The surface this binder covers is one face of a helix and the loops on either side, with small nonpolar side chains in the middle and acidic ones at both ends. It belongs to a catechol 2,3-dioxygenase-like lactoylglutathione lyase family enzyme from Actinomycetes.

Target sequence: MHEADRRGKAEDMTATLGAFVLGTPDPPALADFYRALLGWEEAERSPEWVRLKDPGRERPSLSFQLEPDHTPPTWPQRPGTQQMQAHLDLQVADLEGETARAVALGATVQEHQPQEDVRVLRDPHGHPFCLFLPGA

Starting minibinder, 94 residues: NSVREEFMERLEEFLEELAESGNLEPVYLGFYYDPKTDILYYALETKNKEMKREFREFMEEYADDPEFKEFVKEERKELNEYIKEFLREARKRQ

A model of the two together, with the target as the first chain:
């Protein structure tokens, strides 16, 4: 029995990842950082919401939602504080060079670096994120 | 490339001064060339404001030099690895 014969298209039965969303007090400003960093395209833009997409692909997107009271999470993790729950991992071919570019664009390198093939930074609004080499 | 040799000598002097300034954490120094945009990037991350100013002044001599840009374009990975290894060794001595 072939299950495919009784089903519509697979996408009709399954959610797909639409976007990863970052809260920020200034969606256009943070989006400009990631647009420069990733080379992605701006698909939507307003003071309250910006959506970036990978060229040639509509989804998943990287989106920025207005959160006027945003504060950066703690990292490294500490009990009883506002912990980081999720973050972006960005694969790169040249860890040191892409770190230099990210800092020049407005990121900051974090003091704690637990892995040699990963670099932990914060974006201009304080979200921790990682650059990593293939195989990391 | 005479710019390469001059720059590397001065970079080594700067790195020694940076290491002697004490706090090597968090410290990052690196270079990048983006072939898609033809833009040279460089950054120093340190809490030492004097060293940040000195690096800015140092880089003003090279940042717009086409020979320097060509050096970074061709050798950025070796340059960054040299810097990383220098700082790693300097941290061991602290």
């Amino acid at each position: 029995m072939h299950e495919a014969d009784r089903r519509g298209k697979a996408e009709d039965m399954t959610a797909t990842l639409g976007a990863f969303v970052l809260g920020t007090p200034d969606p256009p400003a943070l989006a400009d950082f990631y647009r420069a960093l990733l080379g992605w395209e701006e698909a939507e833009r307003s003071p309250e919401w910006v959506r970036l997409k990978d060229p040639g692909r509509e989804r998943p997107s990287l989106s920025f939602q207005l959160e006027p009271d945003h504060t950066p999470p703690t990292w490294p993790q500490r009990p009883g504080t506002q912990q980081m729950q999720a973050h972006l991992d960005l694969q790169v071919a040249d860890l040191e060079g892409e770190t230099a570019r990210a800092v020049a664009l407005g990121a900051t390198v974090q003091e704690h670096q637990p892995q040699e093939d990963v670099r932990v930074l914060r974006d201009p609004h304080g979200h921790p994120f990682c650059l990593f080499l293939p195989g990391a | 490339n005479s710019v390469r040799e001059e720059f590397m000598e001065r970079l080594e002097e700067f790195l020694e001064e940076l290491a002697e300034s004490g706090n090597l954490e968090p410290v990052y120094l690196g270079f990048y060339y983006d072939p898609k945009t033809d833009i040279l990037y460089y950054a120093l991350e340190t809490k030492n404001k004097e060293m940040k100013r000195e690096f800015r002044e140092f880089m003003e001599e090279y940042a717009d030099d086409p020979e320097f840009k060509e050096f970074v374009k061709e050798e950025r990975k070796e340059l960054n690895e040299y810097i990383k290894e220098f700082l790693r060794e300097a941290r061991k001595r602290q």

Nothing here has been assayed, so every structure and every change in binding is a computed prediction. Each mutant is made from, and compared with, the best design so far, called the reference. All edits are in the binder.

Binder Tyr32, on the first strand, touches target Gly97, Glu98 and Arg101, hydrogen bonding to Glu98. Binder Tyr41, on the second, lies against target Arg101 and Ala104. What would you expect from Y32N+Y41Q?

Result: Expect much weaker binding. The mutant cannot be placed reliably on the target. Lost aromatic packing may be responsible, though the pair does not separate the edits.

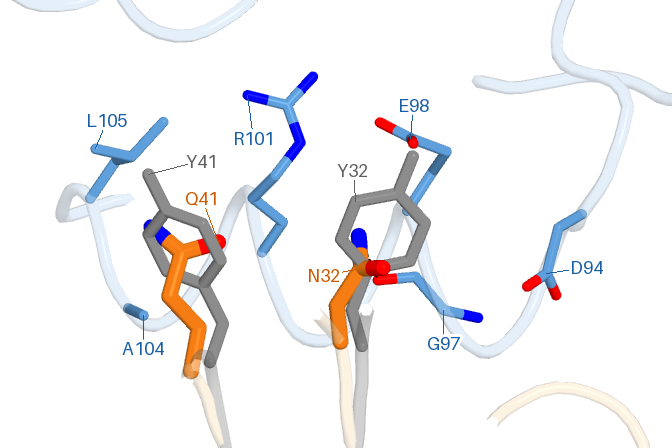
Y32N+Y41Q near target Gly97, Glu98, Arg101 and Ala104, with old side chains gray, new ones orange and target residues blue. Here and below, any dashes link polar atoms that lie close in one sampled model; a bond that most other predictions lack is treated as absent in the text.

Binder Asn80, on the third helix, rests against target Glu96. Does N80T gain or lose affinity?

Result: Neither, by prediction. Threonine only grazes Glu96, while binder Lys84 gains a salt bridge to it. Gains and losses across the interface may cancel, and the reference stays.

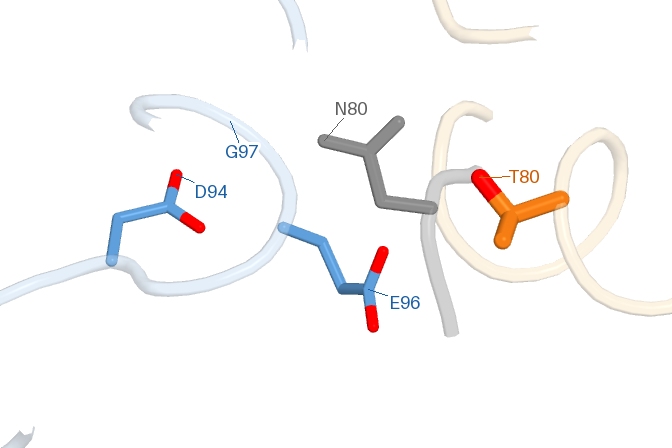
N80T beside target Asp94, Glu96 and Gly97.

How should Y32S fare, removing the ring that lies over target Gly97, Glu98 and Arg101?

Result: Predicted binding improves, and this mutant becomes the reference. Serine touches Gly97 and hydrogen bonds to its backbone, although binder Arg76 loses its salt bridge to target Asp94. Glycine leaves the backbone accessible, which may suit a short polar partner.

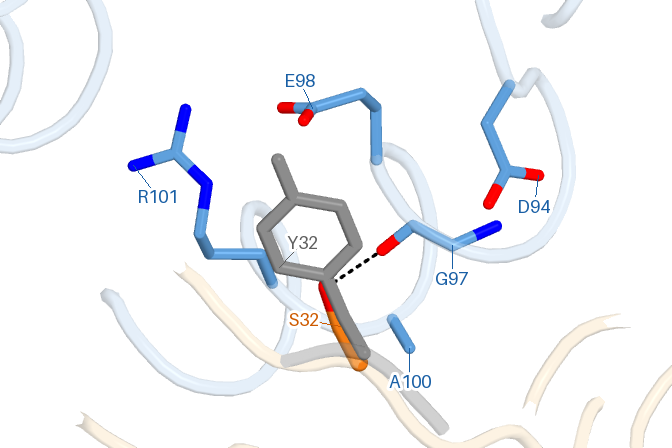
Y32S with target Gly97, Glu98 and Arg101.

On the first strand, binder Tyr28 contacts target Thr99, Ala100 and Val109 and hydrogen bonds to the backbone of Glu96 and Ala100. Binder Gly30 just brushes Ala100. In brief, what is the effect of Y28N+G30W?

Result: Strongly negative in the prediction, with no dependable bound arrangement. Asparagine gives up nonpolar surface and tryptophan may crowd the target helix; either could contribute.

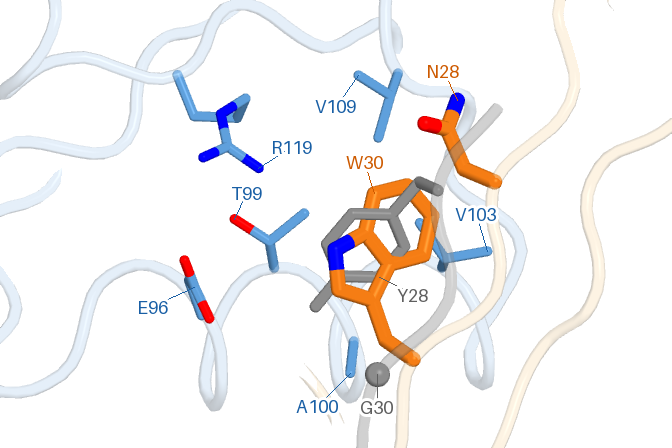
Y28N+G30W among target Glu96, Thr99, Ala100 and Val109.

Binder Phe31, on the same strand, makes only glancing contact with target Gly97 and Ala100. Would you call F31R a stronger or weaker binder?

Result: Far weaker, as modelled, and its placement is uncertain. Such light contacts do not explain the loss. Perhaps phenylalanine supports the binder's own fold in a way charged arginine cannot.

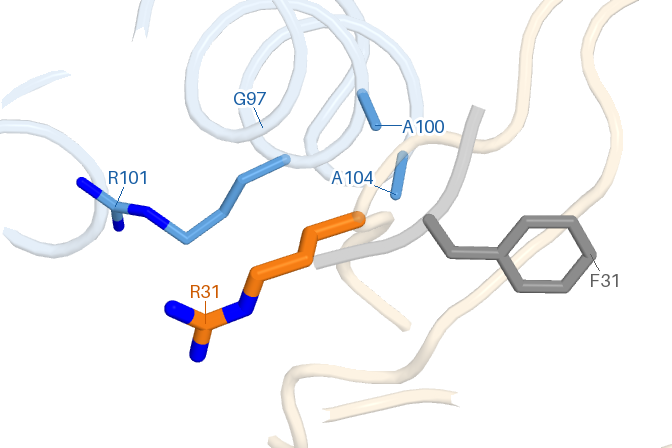
F31R laid onto the earlier design's pose, near target Gly97 and Ala100.

Binder Asn80 still leans on target Glu96. Would you expect N80E to help engagement?

Result: No, it is predicted to hinder it severely, and no convincing complex emerges. A negative charge beside Glu96 probably brings repulsion that neutral asparagine and threonine avoid.

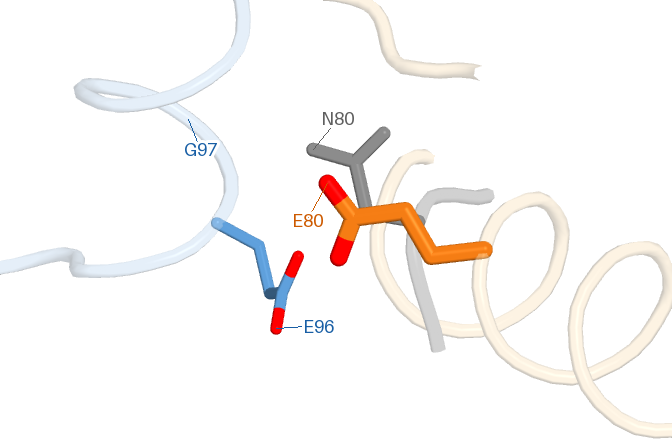
N80E next to target Glu96 and Gly97.

Binder Tyr28 covers target Thr99, Ala100 and Val109, while binder Lys84 reaches target Glu96 from the third helix. What do you anticipate from Y28K+K84Y?

Result: Expect a steep fall in binding, with no trustworthy pose. One edit puts charge on a largely nonpolar patch, and the other removes a positive charge near an acid. Both are plausible costs.

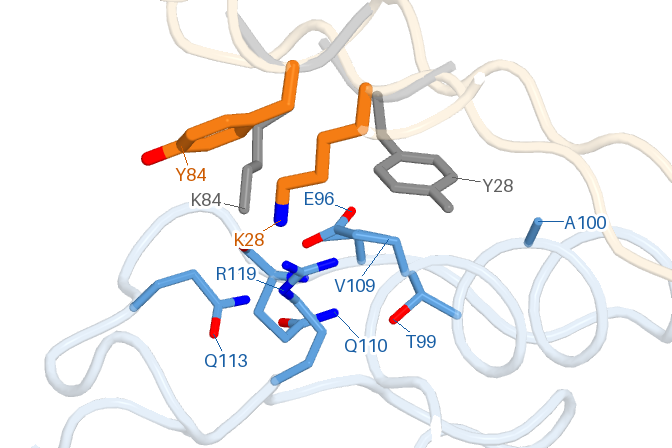
Y28K+K84Y laid onto the earlier design's pose, with target Glu96, Thr99, Ala100 and Val109.

Binder Ser2, on the first helix, has no lasting target contact, whereas Asn80 meets target Glu96. Can you tell whether S2G+N80H loses or gains affinity?

Result: It loses predicted affinity. Histidine still touches Glu96 and binder Arg76 regains its salt bridge, but binder Ser32 loses its backbone hydrogen bond, and binder Tyr28 and Lys77 lose packing. Histidine may shift the fit, or glycine may loosen the first helix.

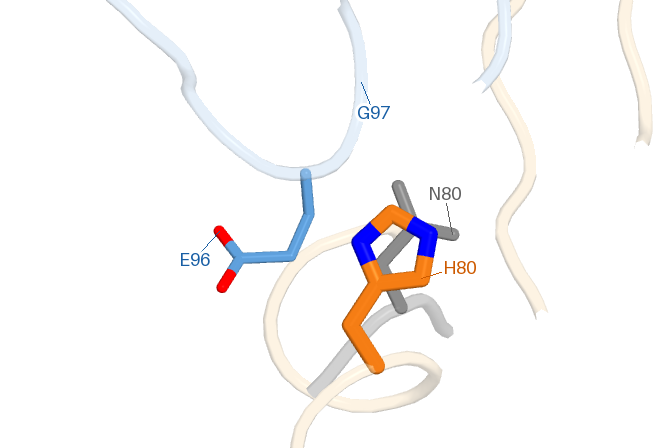
N80H alongside target Glu96 and Gly97.

Binder Lys77, on the third helix, lies against Asp94 in a target loop. What outcome would you report for K77R?

Result: Predicted binding is comparable to the reference, so the edit is not kept. Arginine touches Asp94 too, and one long, positive side chain seems to serve as well as the other.

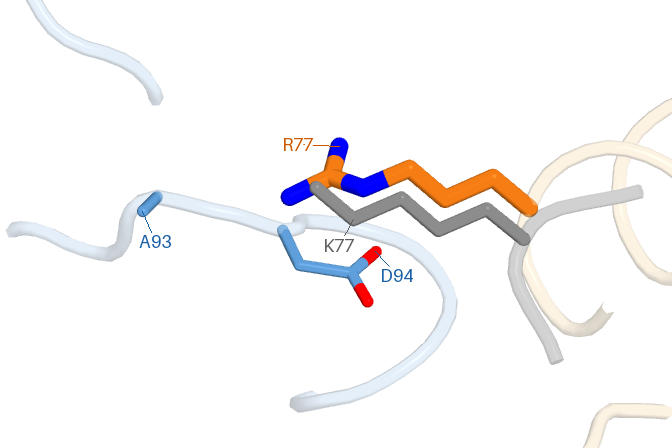
K77R near target Ala93 and Asp94.

Binder Tyr41 spans Arg101 and Ala104 on the target helix. In a word or two, what does Y41D do to binding?

Result: Sharply negative, as computed, leaving no reliable complex to inspect. Aspartate might seem a natural partner for arginine, but a short, charged group probably cannot replace the ring's broad packing surface.

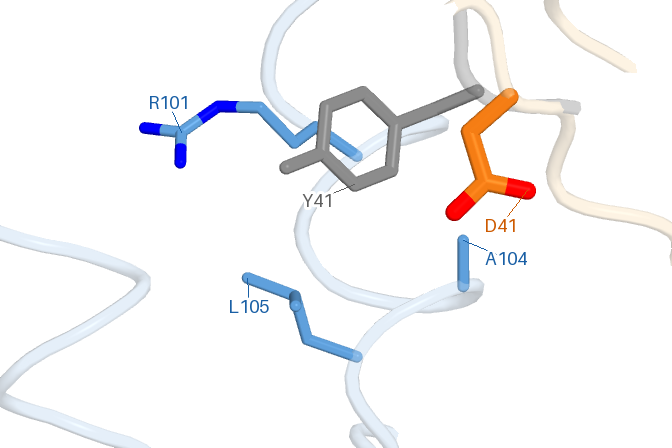
Y41D laid onto the earlier design's pose, beside target Arg101, Ala104 and Leu105.

Binder Tyr28 both bonds to the target backbone and reaches target Val109. Does Y28W make a stronger or weaker binder?

Result: Weaker, by prediction. Tryptophan hydrogen bonds to target Glu96 and lies against Glu96, Thr99 and Ala100, but no longer meets Val109. The larger ring may fit poorly between helix and loop.

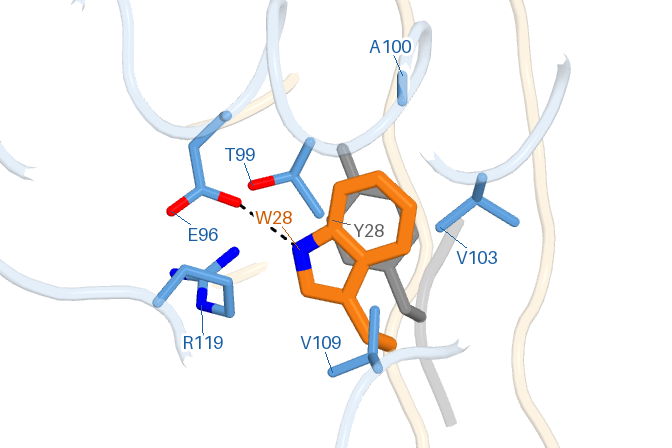
Y28W among target Glu96, Thr99, Ala100 and Val109.

Would Y28T help, putting a small, branched side chain where tyrosine covers target Thr99, Ala100 and Val109?

Result: Modelled engagement is about the same, and tyrosine stays. Threonine keeps only Val109. Binder Ser32 trades its backbone bond for one to target Glu98 and touches Arg101, while binder Glu45 reaches target Val103. These adjustments may offset the missing ring.

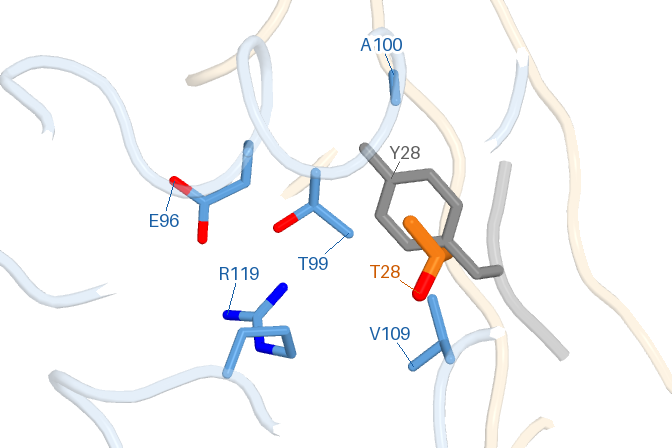
Y28T with target Thr99, Ala100 and Val109.

Binder Gly30 scarcely reaches target Ala100. What would you expect if G30L gave it a nonpolar side chain?

Result: Expect far weaker binding, without a well-defined complex. The strand probably runs too close to the target helix to admit leucine, which also fits the mutant containing G30W. Sparse contact need not mean spare room.

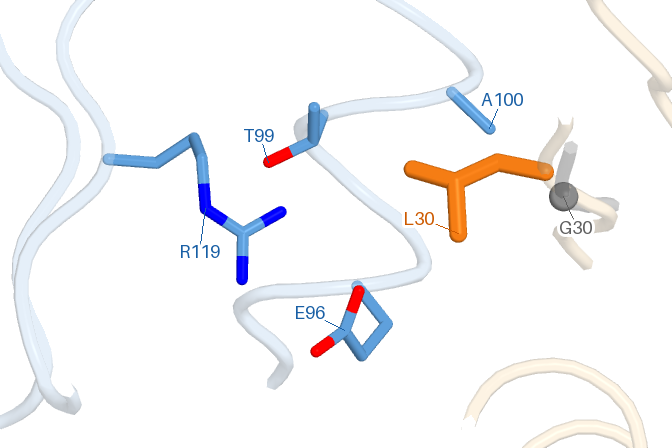
G30L near target Glu96, Thr99 and Ala100.

Binder Pro26, in the loop before the first strand, touches target Glu111 in the starting design but has no consistent contact in the reference. Does P26G gain or lose affinity?

Result: It gains predicted affinity and joins Y32S in the reference. Glycine only skims Glu111, but neighbouring binder Glu25 now rests against it. A more flexible loop may settle closer to the target.

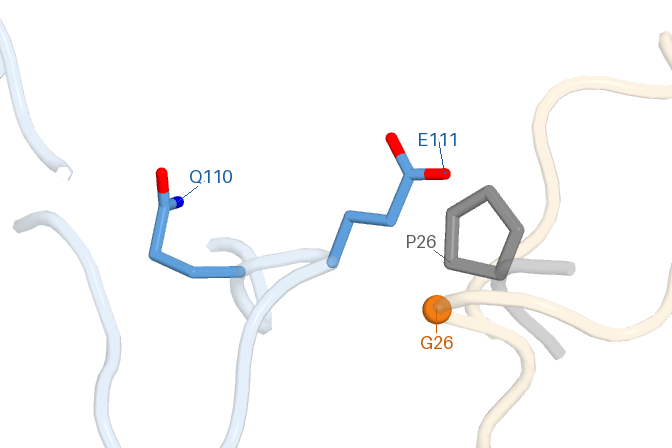
P26G beside target Gln110 and Glu111.

In this reference, binder Tyr28 retains its backbone hydrogen bonds and its contacts with target Thr99, Ala100 and Val109. How should Y28V compare?

Result: Binding is predicted to be impaired. Valine touches Thr99 and Val109 but misses Ala100, and binder Glu25 leaves target Glu111. Binder Ser32 shifts as it does with Y28T. The contacts do not clearly explain why similarly sized threonine is tolerated, and the two face different references.

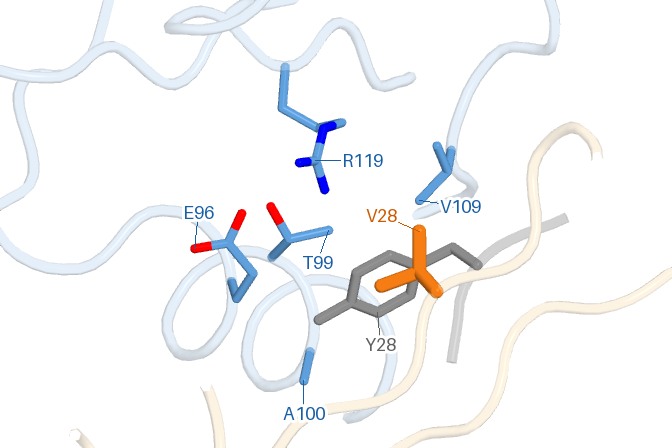
Y28V among target Thr99, Ala100 and Val109.

Glutamate reaches farther than aspartate. What is the effect of Y41E, replacing the ring against target Arg101 and Ala104?

Result: Heavily negative in the prediction, with no settled pose. Every mutant lacking this tyrosine fares badly, suggesting that its packing matters more than a possible charge pair with Arg101.

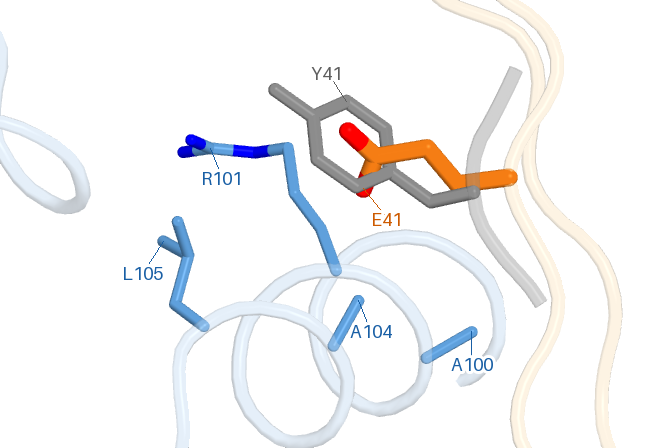
Y41E with target Arg101, Ala104 and Leu105.

Binder Lys47, in the loop after the second strand, forms a salt bridge with target Glu111. Is K47H stronger or weaker?

Result: Much weaker, as modelled. Histidine makes no persistent target contact, and a new salt bridge between binder Lys84 and target Glu116 does not compensate. Shorter and mostly uncharged, histidine probably cannot hold Glu111 as lysine does.

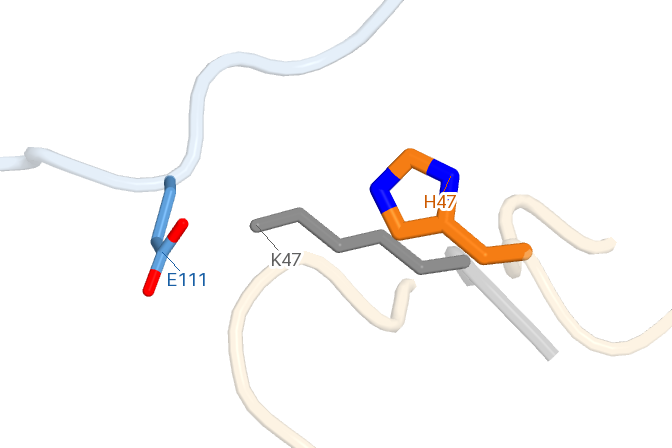
K47H and target Glu111.

Binder Glu25 touches target Glu111 from its loop, bringing like charges together. Binder Tyr28 covers target Thr99, Ala100 and Val109 while bonding to the target backbone. Would E25N+Y28F help engagement?

Result: Yes, it is predicted to help greatly, and both edits are kept. Asparagine still touches Glu111, while phenylalanine lies against target Glu96, Thr99, Ala100 and Val109 without tyrosine's hydrogen bonds. Relief of repulsion and a better-seated ring are both plausible, but neither edit is tested alone.

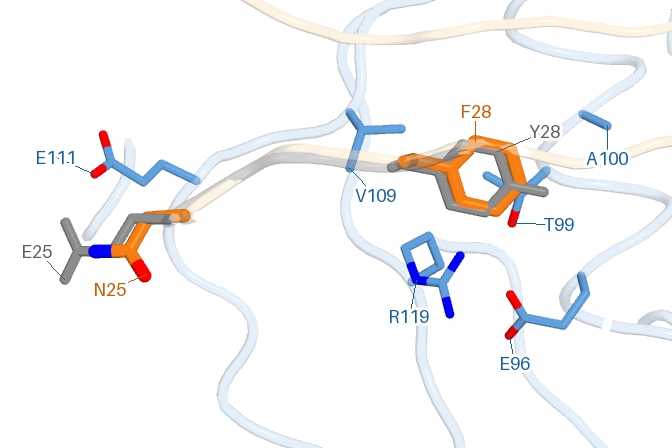
E25N+Y28F with target Glu96, Thr99, Ala100, Val109 and Glu111.

The best design overall carries E25N+P26G+Y28F+Y32S. Its predicted binding is far better than that of the starting design, and its interface is modelled with confidence.

Final sequence: NSVREEFMERLEEFLEELAESGNLNGVFLGFSYDPKTDILYYALETKNKEMKREFREFMEEYADDPEFKEFVKEERKELNEYIKEFLREARKRQ

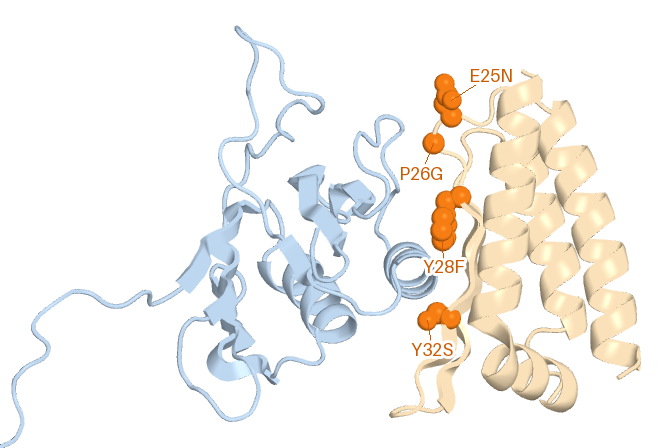
The whole final complex, with the target pale blue, the binder pale orange and side chains that differ from the start as orange spheres.

What, then, does this target want? The predictions favor binder strands lying close against its helix, with aromatic side chains at two positions. Binder Tyr41 covers target Arg101, Ala104 and Leu105, and binder Phe28 spans target Glu96, Thr99, Ala100 and Val109, although threonine can stand in for tyrosine there. Small residues suit the stretch between: glycine at binder position 30, and serine at 32 to bond with the target backbone. Binder Ala43 against target Ala100 and Val103, and binder Glu45 along target Thr108 and Val109, also carry the interface, but are never varied.

At the acidic edges, the predictions favor neutral or positive partners. Near target Glu111, that means lysine at binder position 47, flexible glycine at 26 and, at least together with Phe28, asparagine at 25. Near target Glu96, it means a small, neutral polar residue at binder position 80. They disfavor acids at binder positions 41 and 80, bulk at 30, arginine in place of Phe31, histidine at 47, and tryptophan or valine at 28.